Biochemist: The target is a bacterial GNAT family acetyltransferase: MSSDSAIRLRPGRASDIDAVREIERVSADRFRGTPDAWIADDEPTAPQLLAERAAQGALIVACEADDAPVASIIFRPVEDGLYIEQVDVLPSHAGRRIGAALIDAVADAARARGASALTLSTFRDVPWNAPWYARLGFEVLDVLTPGLAAIRAAHEARGLDESRRVFMRRPVL

The starting antibody Fv, numbered sequentially along its heavy (HC) and light (LC) chains, is: VH: QVQLVQSGAEVKKPGASVKVSCKASGYKFTSSNIVWVRQAPGQGLEWMGDLHQPRDKTFYSENFKGRVTMTRDTSTSTVYMELSSLRSEDTAVYYCARARIQDGSLNHWGQGTLVTVSS VL: DIQMTQSPSSLSASVGDRVTITCQASQDIFDYLSWYQQKPGKAPKLLIYYAKLLEDGVPSRFSGSGSGQDYTLTISSLQPEDFATYYCLQIQSLPKTFGQGTKLEIK

A model of the two together, with the target as the first chain:
Amino acid sequence: MSSDSAIRLRPGRASDIDAVREIERVSADRFRGTPDAWIADDEPTAPQLLAERAAQGALIVACEADDAPVASIIFRPVEDGLYIEQVDVLPSHAGRRIGAALIDAVADAARARGASALTLSTFRDVPWNAPWYARLGFEVLDVLTPGLAAIRAAHEARGLDESRRVFMRRPVL
Amino acid sequence: QVQLVQSGAEVKKPGASVKVSCKASGYKFTSSNIVWVRQAPGQGLEWMGDLHQPRDKTFYSENFKGRVTMTRDTSTSTVYMELSSLRSEDTAVYYCARARIQDGSLNHWGQGTLVTVSS
Amino acid sequence: DIQMTQSPSSLSASVGDRVTITCQASQDIFDYLSWYQQKPGKAPKLLIYYAKLLEDGVPSRFSGSGSGQDYTLTISSLQPEDFATYYCLQIQSLPKTFGQGTKLEIK
Repeated sequence: MSSDSAIRLRPGRASDIDAVREIERVSADRFRGTPDAWIADDEPTAPQLLAERAAQGALIVACEADDAPVASIIFRPVEDGLYIEQVDVLPSHAGRRIGAALIDAVADAARARGASALTLSTFRDVPWNAPWYARLGFEVLDVLTPGLAAIRAAHEARGLDESRRVFMRRPVL
Repeated sequence: QVQLVQSGAEVKKPGASVKVSCKASGYKFTSSNIVWVRQAPGQGLEWMGDLHQPRDKTFYSENFKGRVTMTRDTSTSTVYMELSSLRSEDTAVYYCARARIQDGSLNHWGQGTLVTVSS
Repeated sequence: DIQMTQSPSSLSASVGDRVTITCQASQDIFDYLSWYQQKPGKAPKLLIYYAKLLEDGVPSRFSGSGSGQDYTLTISSLQPEDFATYYCLQIQSLPKTFGQGTKLEIK
């Protein structure tokens, strides 16, 4: 019927790493023509980091019927939550709620692991960033925990403009 | 291949300035940071400062405040480190390094530039 | 500013030995630590990033461990080419700070 019926989520594995890095690279093209156009030329997540996330059960991919990855998400524990480090969907598969499904899969992992929330950081005013996460039930944090504050400091040390970014949290029910 | 090629050795008198160049190739020049590190003879590594290329911002070690300036020329993919009011203790090898934005690690280094300050 | 205290300052060991080198940060650096190897007359080379991740092309006898303020580089079976000076670098925040170095010498 529609190509939507062919998408399913599974644990990511080492053989997916090249595809995941390509998804990240292609997805970043959305930033061209914005004040953050440099993101489009940034390197994808390091292969060794993706391998570690896969080994920890912290890489999830969305795949077509032929098992080709079209979207991915990685996360790690930060305090009592799971911090979403990266979520990307190929532009060819945008608008099909695949990103939302990946985030819900992380919520399932959080319940299984006893984590109380999902957290992330993102651009405040980019439509596919904070506004999109808000529609998925995330709320902006006014006060950061020590773990999230450390992430903010590391972002600043690496050149991200944290004045244009927010941290957000969604409880896991 | 990512390469950082630095300018050649310099001999300077106290009170002069030196400008070391670092030409980058093999990657999108403005999508990574450049870090300057020096090493005096027989000593450890000392962070001098960062040039954060996406936002064209510089951050300097307090040990060099007022004496170090880092600039870039995007048309030649070259960064520069200028150290003014040279003293004998500024005799060192000066390195540029590419910093991955993902993790901040210094994954590619220039070959180093020896600057000797002698009267 | 975050100070990095590296131990020992120097160390003698034999080929085949297991070697450990430690770095202690003055505050939590949340695994934002990298390890470098430097041979005489050469630029430093990245070994380990994010405390534990092995840089591509680095032999698996090198490993990183630790968390919080305390981090360790381990060489599981020392080889002749491993005699060098080793540095940690914290990159949690500016100013970035190196440990003072550990010179590993042949016994």

Structural biologist: All structures and binding outcomes here are computed predictions, not measurements.

Biochemist: LC Tyr50 rests against target Leu49. Briefly, LC Y50I and binding?

Structural biologist: It impairs predicted binding. Isoleucine finds no stable contact, although LC Asp56 gains a hydrogen bond to target Gln48. The shorter side chain probably cannot reach Leu49.

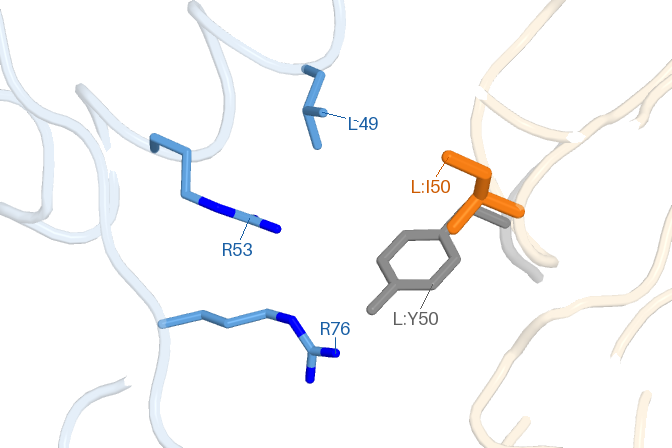
LC Y50I near target Leu49, Arg53 and Arg76, with the old side chain gray, the new orange and target residues blue. Dashes in these pictures mark polar contacts in a single prediction; some don't hold up in repeat predictions, and the text doesn't count them.

Biochemist: LC Phe30 touches target Ala150. Does LC F30G reduce affinity?

Structural biologist: No, predicted affinity holds about level. Glycine loses that contact, which apparently contributes little in this parent sequence.

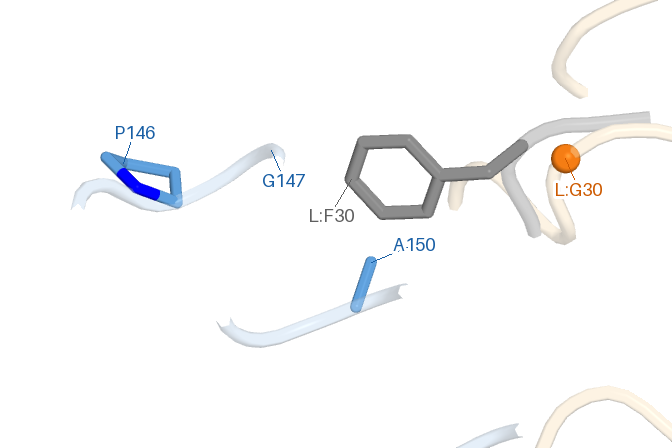
LC F30G near target Pro146, Gly147 and Ala150.

Biochemist: HC Gln102 lies against target Thr45. Where does the HC Q102K mutant land relative to the parent sequence?

Structural biologist: Far above it in the predictions, so it becomes the parent sequence. Lysine keeps the Thr45 contact, and its backbone hydrogen-bonds to target Arg158. Its positive charge plausibly suits the target's nearby Asp42 and Glu43.

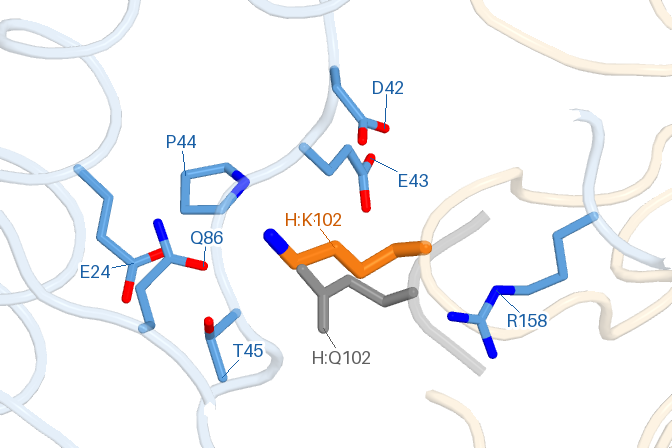
HC Q102K near target Asp42, Glu43, Thr45 and Arg158.

Biochemist: HC Arg55 now contacts target Asp161. Can you tell me whether HC R55Y improves or worsens binding?

Structural biologist: It improves modelled binding and is carried forward. Tyrosine hydrogen-bonds to target Asp36 and Trp38 and nestles against Trp38, Leu160 and Asp161. A ring with a hydroxyl may suit this partly polar patch. Elsewhere, HC Lys102 gains a salt bridge to target Asp42, which could also help.

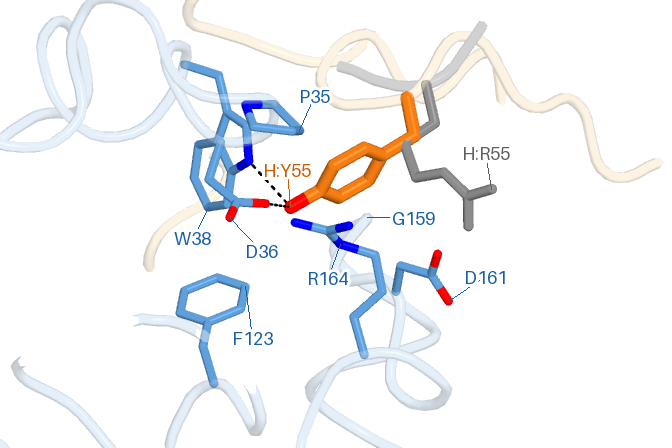
HC R55Y near target Asp36, Trp38 and Asp161.

Biochemist: HC Tyr55 holds that patch, while LC Phe30 and Tyr32 touch target Ala150 and Ala154, respectively. What does HC Y55K + LC F30W + LC Y32R do to binding?

Structural biologist: It is predicted to impair it. HC Lys55 forms a salt bridge with target Asp161 but loses Asp36, Trp38 and Leu160. LC Trp30 covers target Gly147 and Ala150, and LC Arg32 approaches target Arg76 and Arg158. Lost packing and charge repulsion are both plausible, but neither is isolated.

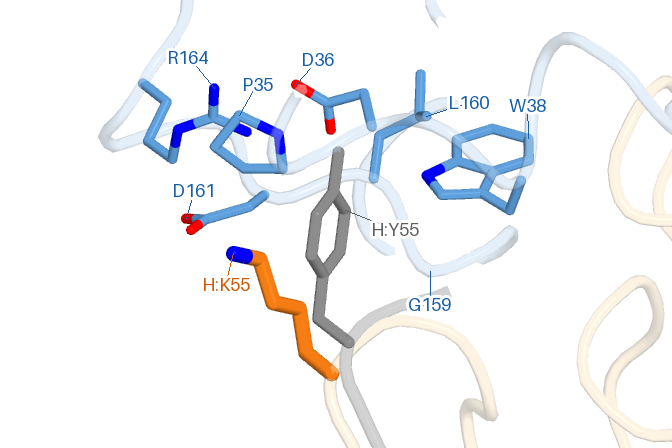
HC Y55K near target Trp38, Asp161 and Arg164.

Biochemist: HC Ile101 touches target Trp38, HC Lys102 pairs with target Asp42, and both backbones bond to target Arg158, which HC Asp103 grazes. Does HC I101D + K102S + D103K reduce affinity?

Structural biologist: Yes, predicted affinity falls sharply. Ser102 keeps its backbone bond, but Asp101 and Lys103 hardly engage, and HC Ser31 and His52 lose contacts. Replacing a hydrophobic residue with an acid beside the target's acids, while removing the Asp42 salt bridge, may jointly explain it.

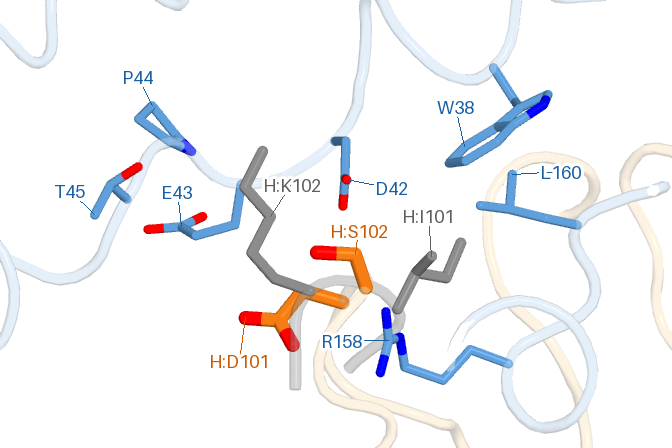
HC I101D + K102S near target Trp38, Asp42, Glu43 and Arg158.

Biochemist: LC Tyr50 meets target Leu49, LC Gln92 hydrogen-bonds to the target backbone at Ala150 and Ala154, and LC Ser93 skims target Ala153 and Ala157. Where does LC Y50L + Q92W + S93F land?

Structural biologist: Far below the parent sequence, as computed. No reliable binding arrangement emerges, so contacts cannot explain it. The new aromatics might crowd the target helix, and replacing LC Tyr50 may cost something again.

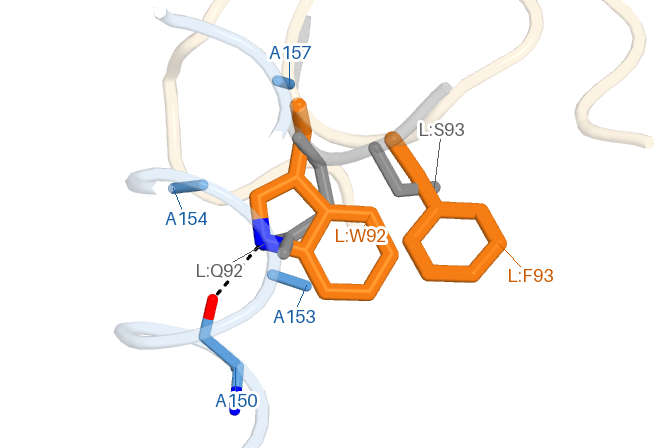
LC Q92W + S93F near target Ala150, Ala153, Ala154 and Ala157.

Biochemist: HC Arg100 only brushes target Glu43. Does HC R100N improve or worsen binding?

Structural biologist: Neither; the prediction looks neutral, and the parent sequence stays. Asparagine makes no lasting contact, but there was probably little to lose.

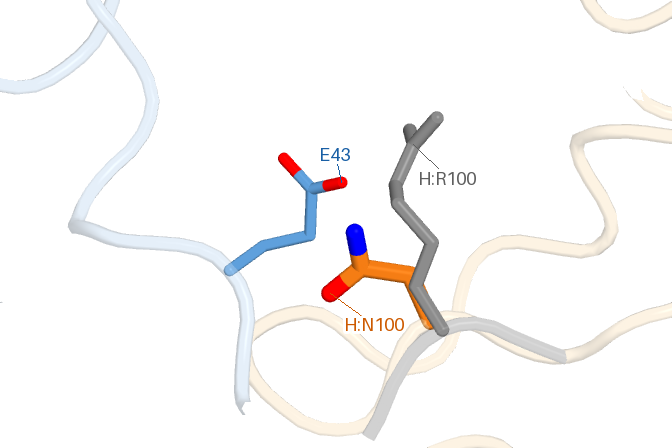
HC R100N near target Glu43.

Biochemist: HC Ile101 contacts target Trp38 and Arg158, LC Lys52 grazes target Glu52, and LC Gln92 bonds to target Ala150 and Ala154. Briefly, HC I101L + LC K52H + LC Q92L and binding?

Structural biologist: Predicted binding improves, making this the parent sequence. HC Leu101 adds packing against target Asp42, and LC His52 touches and hydrogen-bonds to target Glu52. LC Leu92 loses the Ala150 hydrogen bond but keeps the packing there and the backbone bond to Ala154. LC Phe30 also reaches target Pro146 and Gly147. A closer fit seems likely, though this mutant cannot apportion credit.

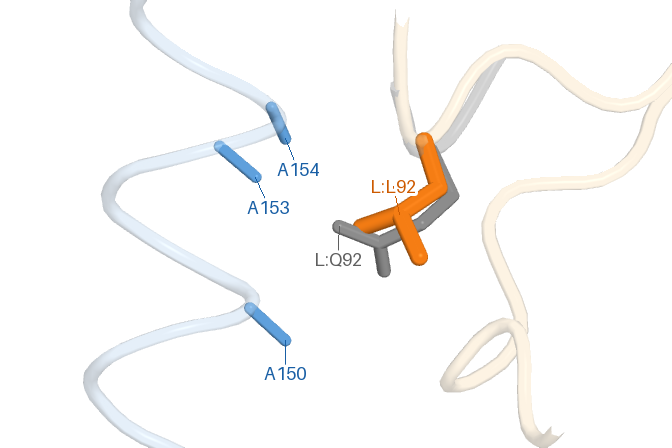
LC Q92L near target Ala150, Ala153 and Ala154.

Biochemist: HC Asp103 scarcely reaches target Arg158. Does HC D103E reduce affinity?

Structural biologist: No, computed affinity is about the same, and the edit is dropped. Glutamate also just skims Arg158, so the extra length apparently adds little.

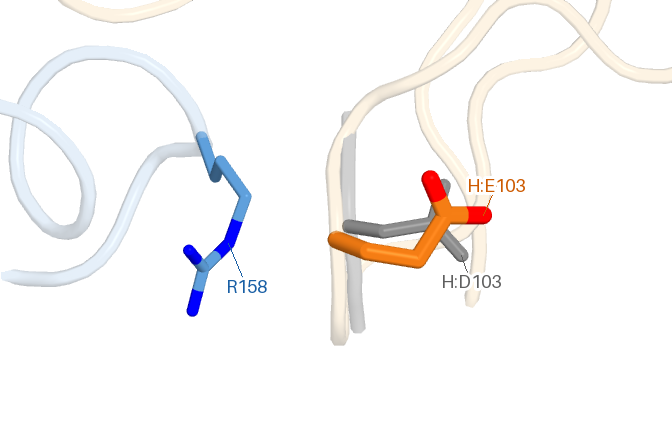
HC D103E near target Arg158.

Biochemist: HC Tyr55 now hydrogen-bonds to target Asp36, Trp38 and Arg164, besides its packing. Where does the reversion HC Y55R land?

Structural biologist: On par in the predictions, so tyrosine stays. Arginine touches target Asp161 and bonds to the target backbone at Gly159 and Leu160. Those bonds, absent just before the R55Y edit, may compensate here. Tyrosine's advantage seems to depend on context.

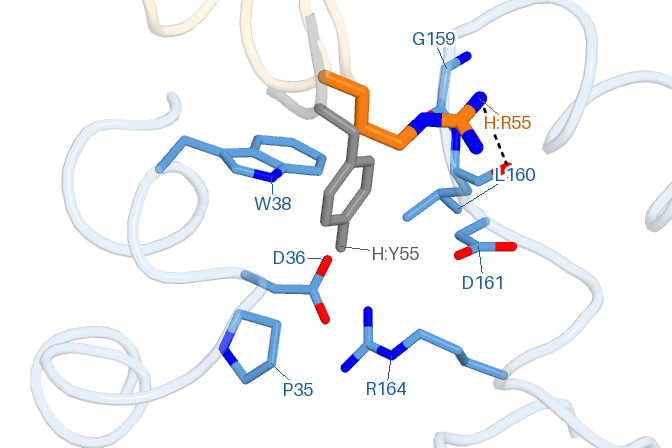
HC Y55R near target Gly159, Leu160 and Asp161.

Biochemist: LC Leu53 sits against target Gln48, Leu49 and Glu52. Does LC L53I improve or worsen binding?

Structural biologist: Neither, by prediction, and leucine stays. Isoleucine loses Glu52 but keeps Gln48 and Leu49, which appears sufficient.

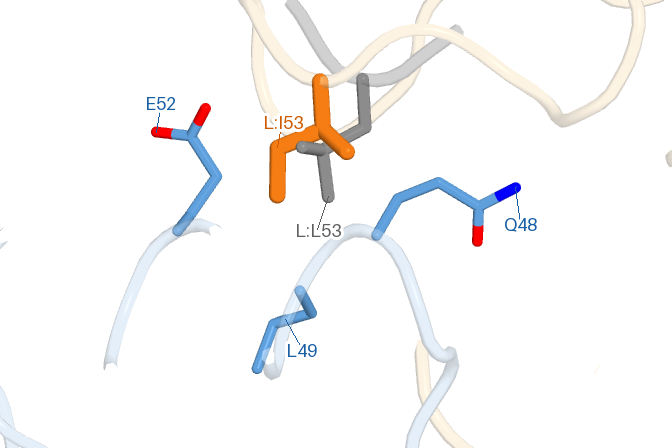
LC L53I near target Gln48, Leu49 and Glu52.

Biochemist: HC Leu101 touches target Trp38 and Asp42, and its backbone bonds to target Arg158. Briefly, HC L101I and binding?

Structural biologist: No clear predicted effect, so leucine remains. Isoleucine gives up only Asp42. This suggests that the gain accompanying I101L owes more to LC K52H, LC Q92L or both.

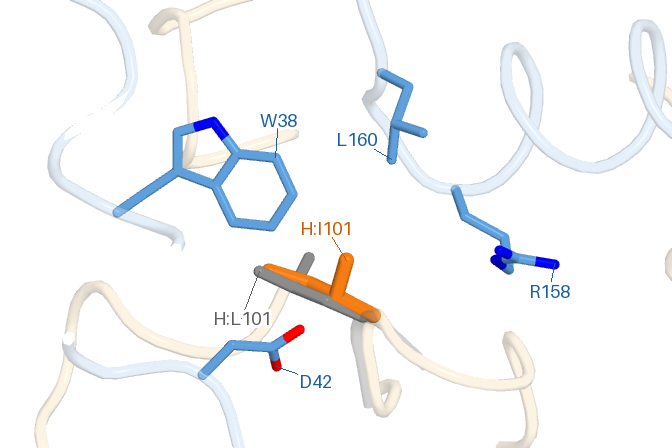
HC L101I near target Trp38, Asp42 and Arg158.

Biochemist: HC Lys102 pairs with target Asp42, bonds to the backbone of target Glu43 and rests on target Pro44. Does HC K102G reduce affinity?

Structural biologist: Yes, it reduces expected affinity. Glycine loses those contacts and merely grazes target Arg158. That supports a role for lysine's charge and reach, though added loop flexibility could contribute.

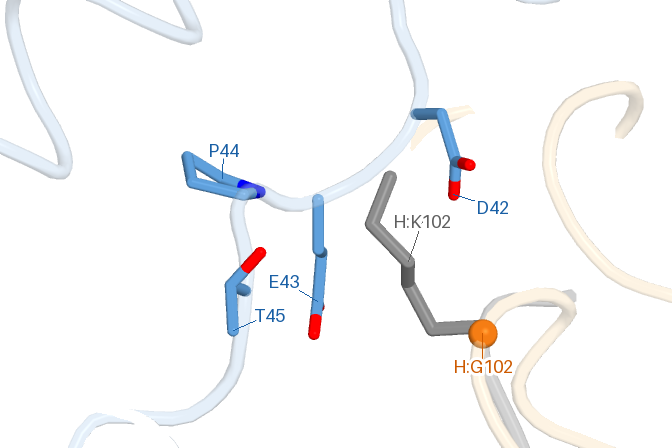
HC K102G near target Asp42, Glu43 and Pro44.

Biochemist: LC Phe30 covers target Pro146, Gly147 and Ala150. Where does the LC F30M mutant land?

Structural biologist: Below the parent sequence, as modelled. Methionine keeps Gly147 and Ala150 but trades Pro146 for target Ile151. Aromatic rings often sit well on proline. Phe30 lacks that contact in the starting design, which may explain why glycine is tolerated there.

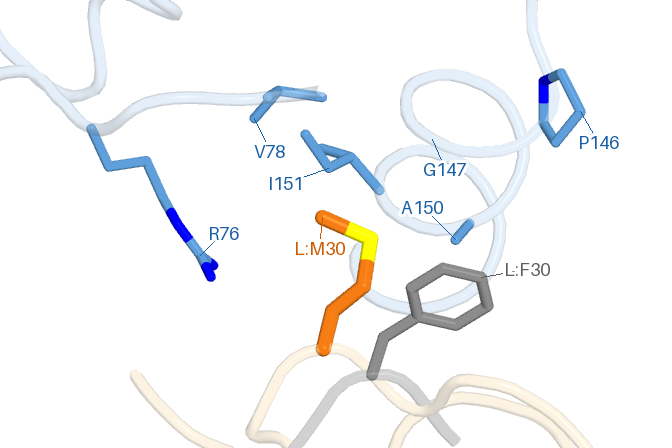
LC F30M near target Pro146, Gly147, Ala150 and Ile151.

Biochemist: Which design comes out best overall?

Structural biologist: The one carrying HC R55Y + I101L + Q102K and LC K52H + Q92L. It is predicted to bind far better than the start, with a confidently modelled interface: VH: QVQLVQSGAEVKKPGASVKVSCKASGYKFTSSNIVWVRQAPGQGLEWMGDLHQPYDKTFYSENFKGRVTMTRDTSTSTVYMELSSLRSEDTAVYYCARARLKDGSLNHWGQGTLVTVSS VL: DIQMTQSPSSLSASVGDRVTITCQASQDIFDYLSWYQQKPGKAPKLLIYYAHLLEDGVPSRFSGSGSGQDYTLTISSLQPEDFATYYCLQILSLPKTFGQGTKLEIK

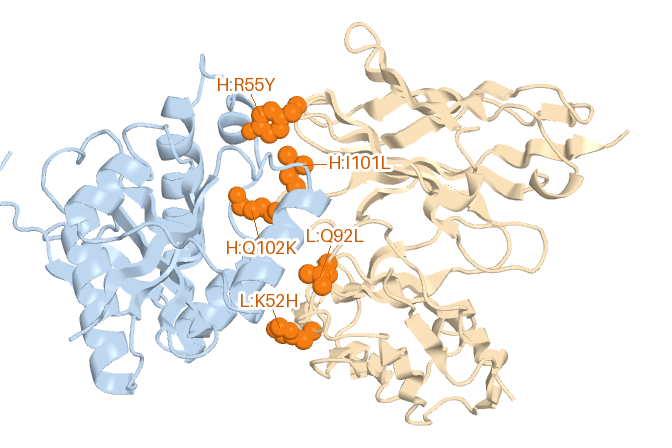
The final complex, with the target pale blue, the binder pale orange and changed side chains as orange spheres.

Biochemist: What does this target want from a binder?

Structural biologist: The predictions most clearly favor a long, positive side chain at HC 102, facing target Asp42 and Glu43. Beside it, HC 101 takes leucine or isoleucine against target Trp38. HC 55 suits a large hydrogen-bonding residue, with tyrosine matching or beating arginine depending on context. HC 100 and 103 hardly engage and tolerate the single edits tried.

On the LC, they favor tyrosine over isoleucine at 50, phenylalanine at 30 once it reaches target Pro146, and an aliphatic residue at 53. Histidine at 52, facing target Glu52, and leucine at 92, on the target's alanine-rich helix, are favored together.

They disfavor stripping away the HC Lys102 side chain. Less certainly, because these edits come in combinations, they argue against an acid at HC 101, a positive charge at LC 32 near target Arg76 and Arg158, and bulky aromatics at LC 92 and 93.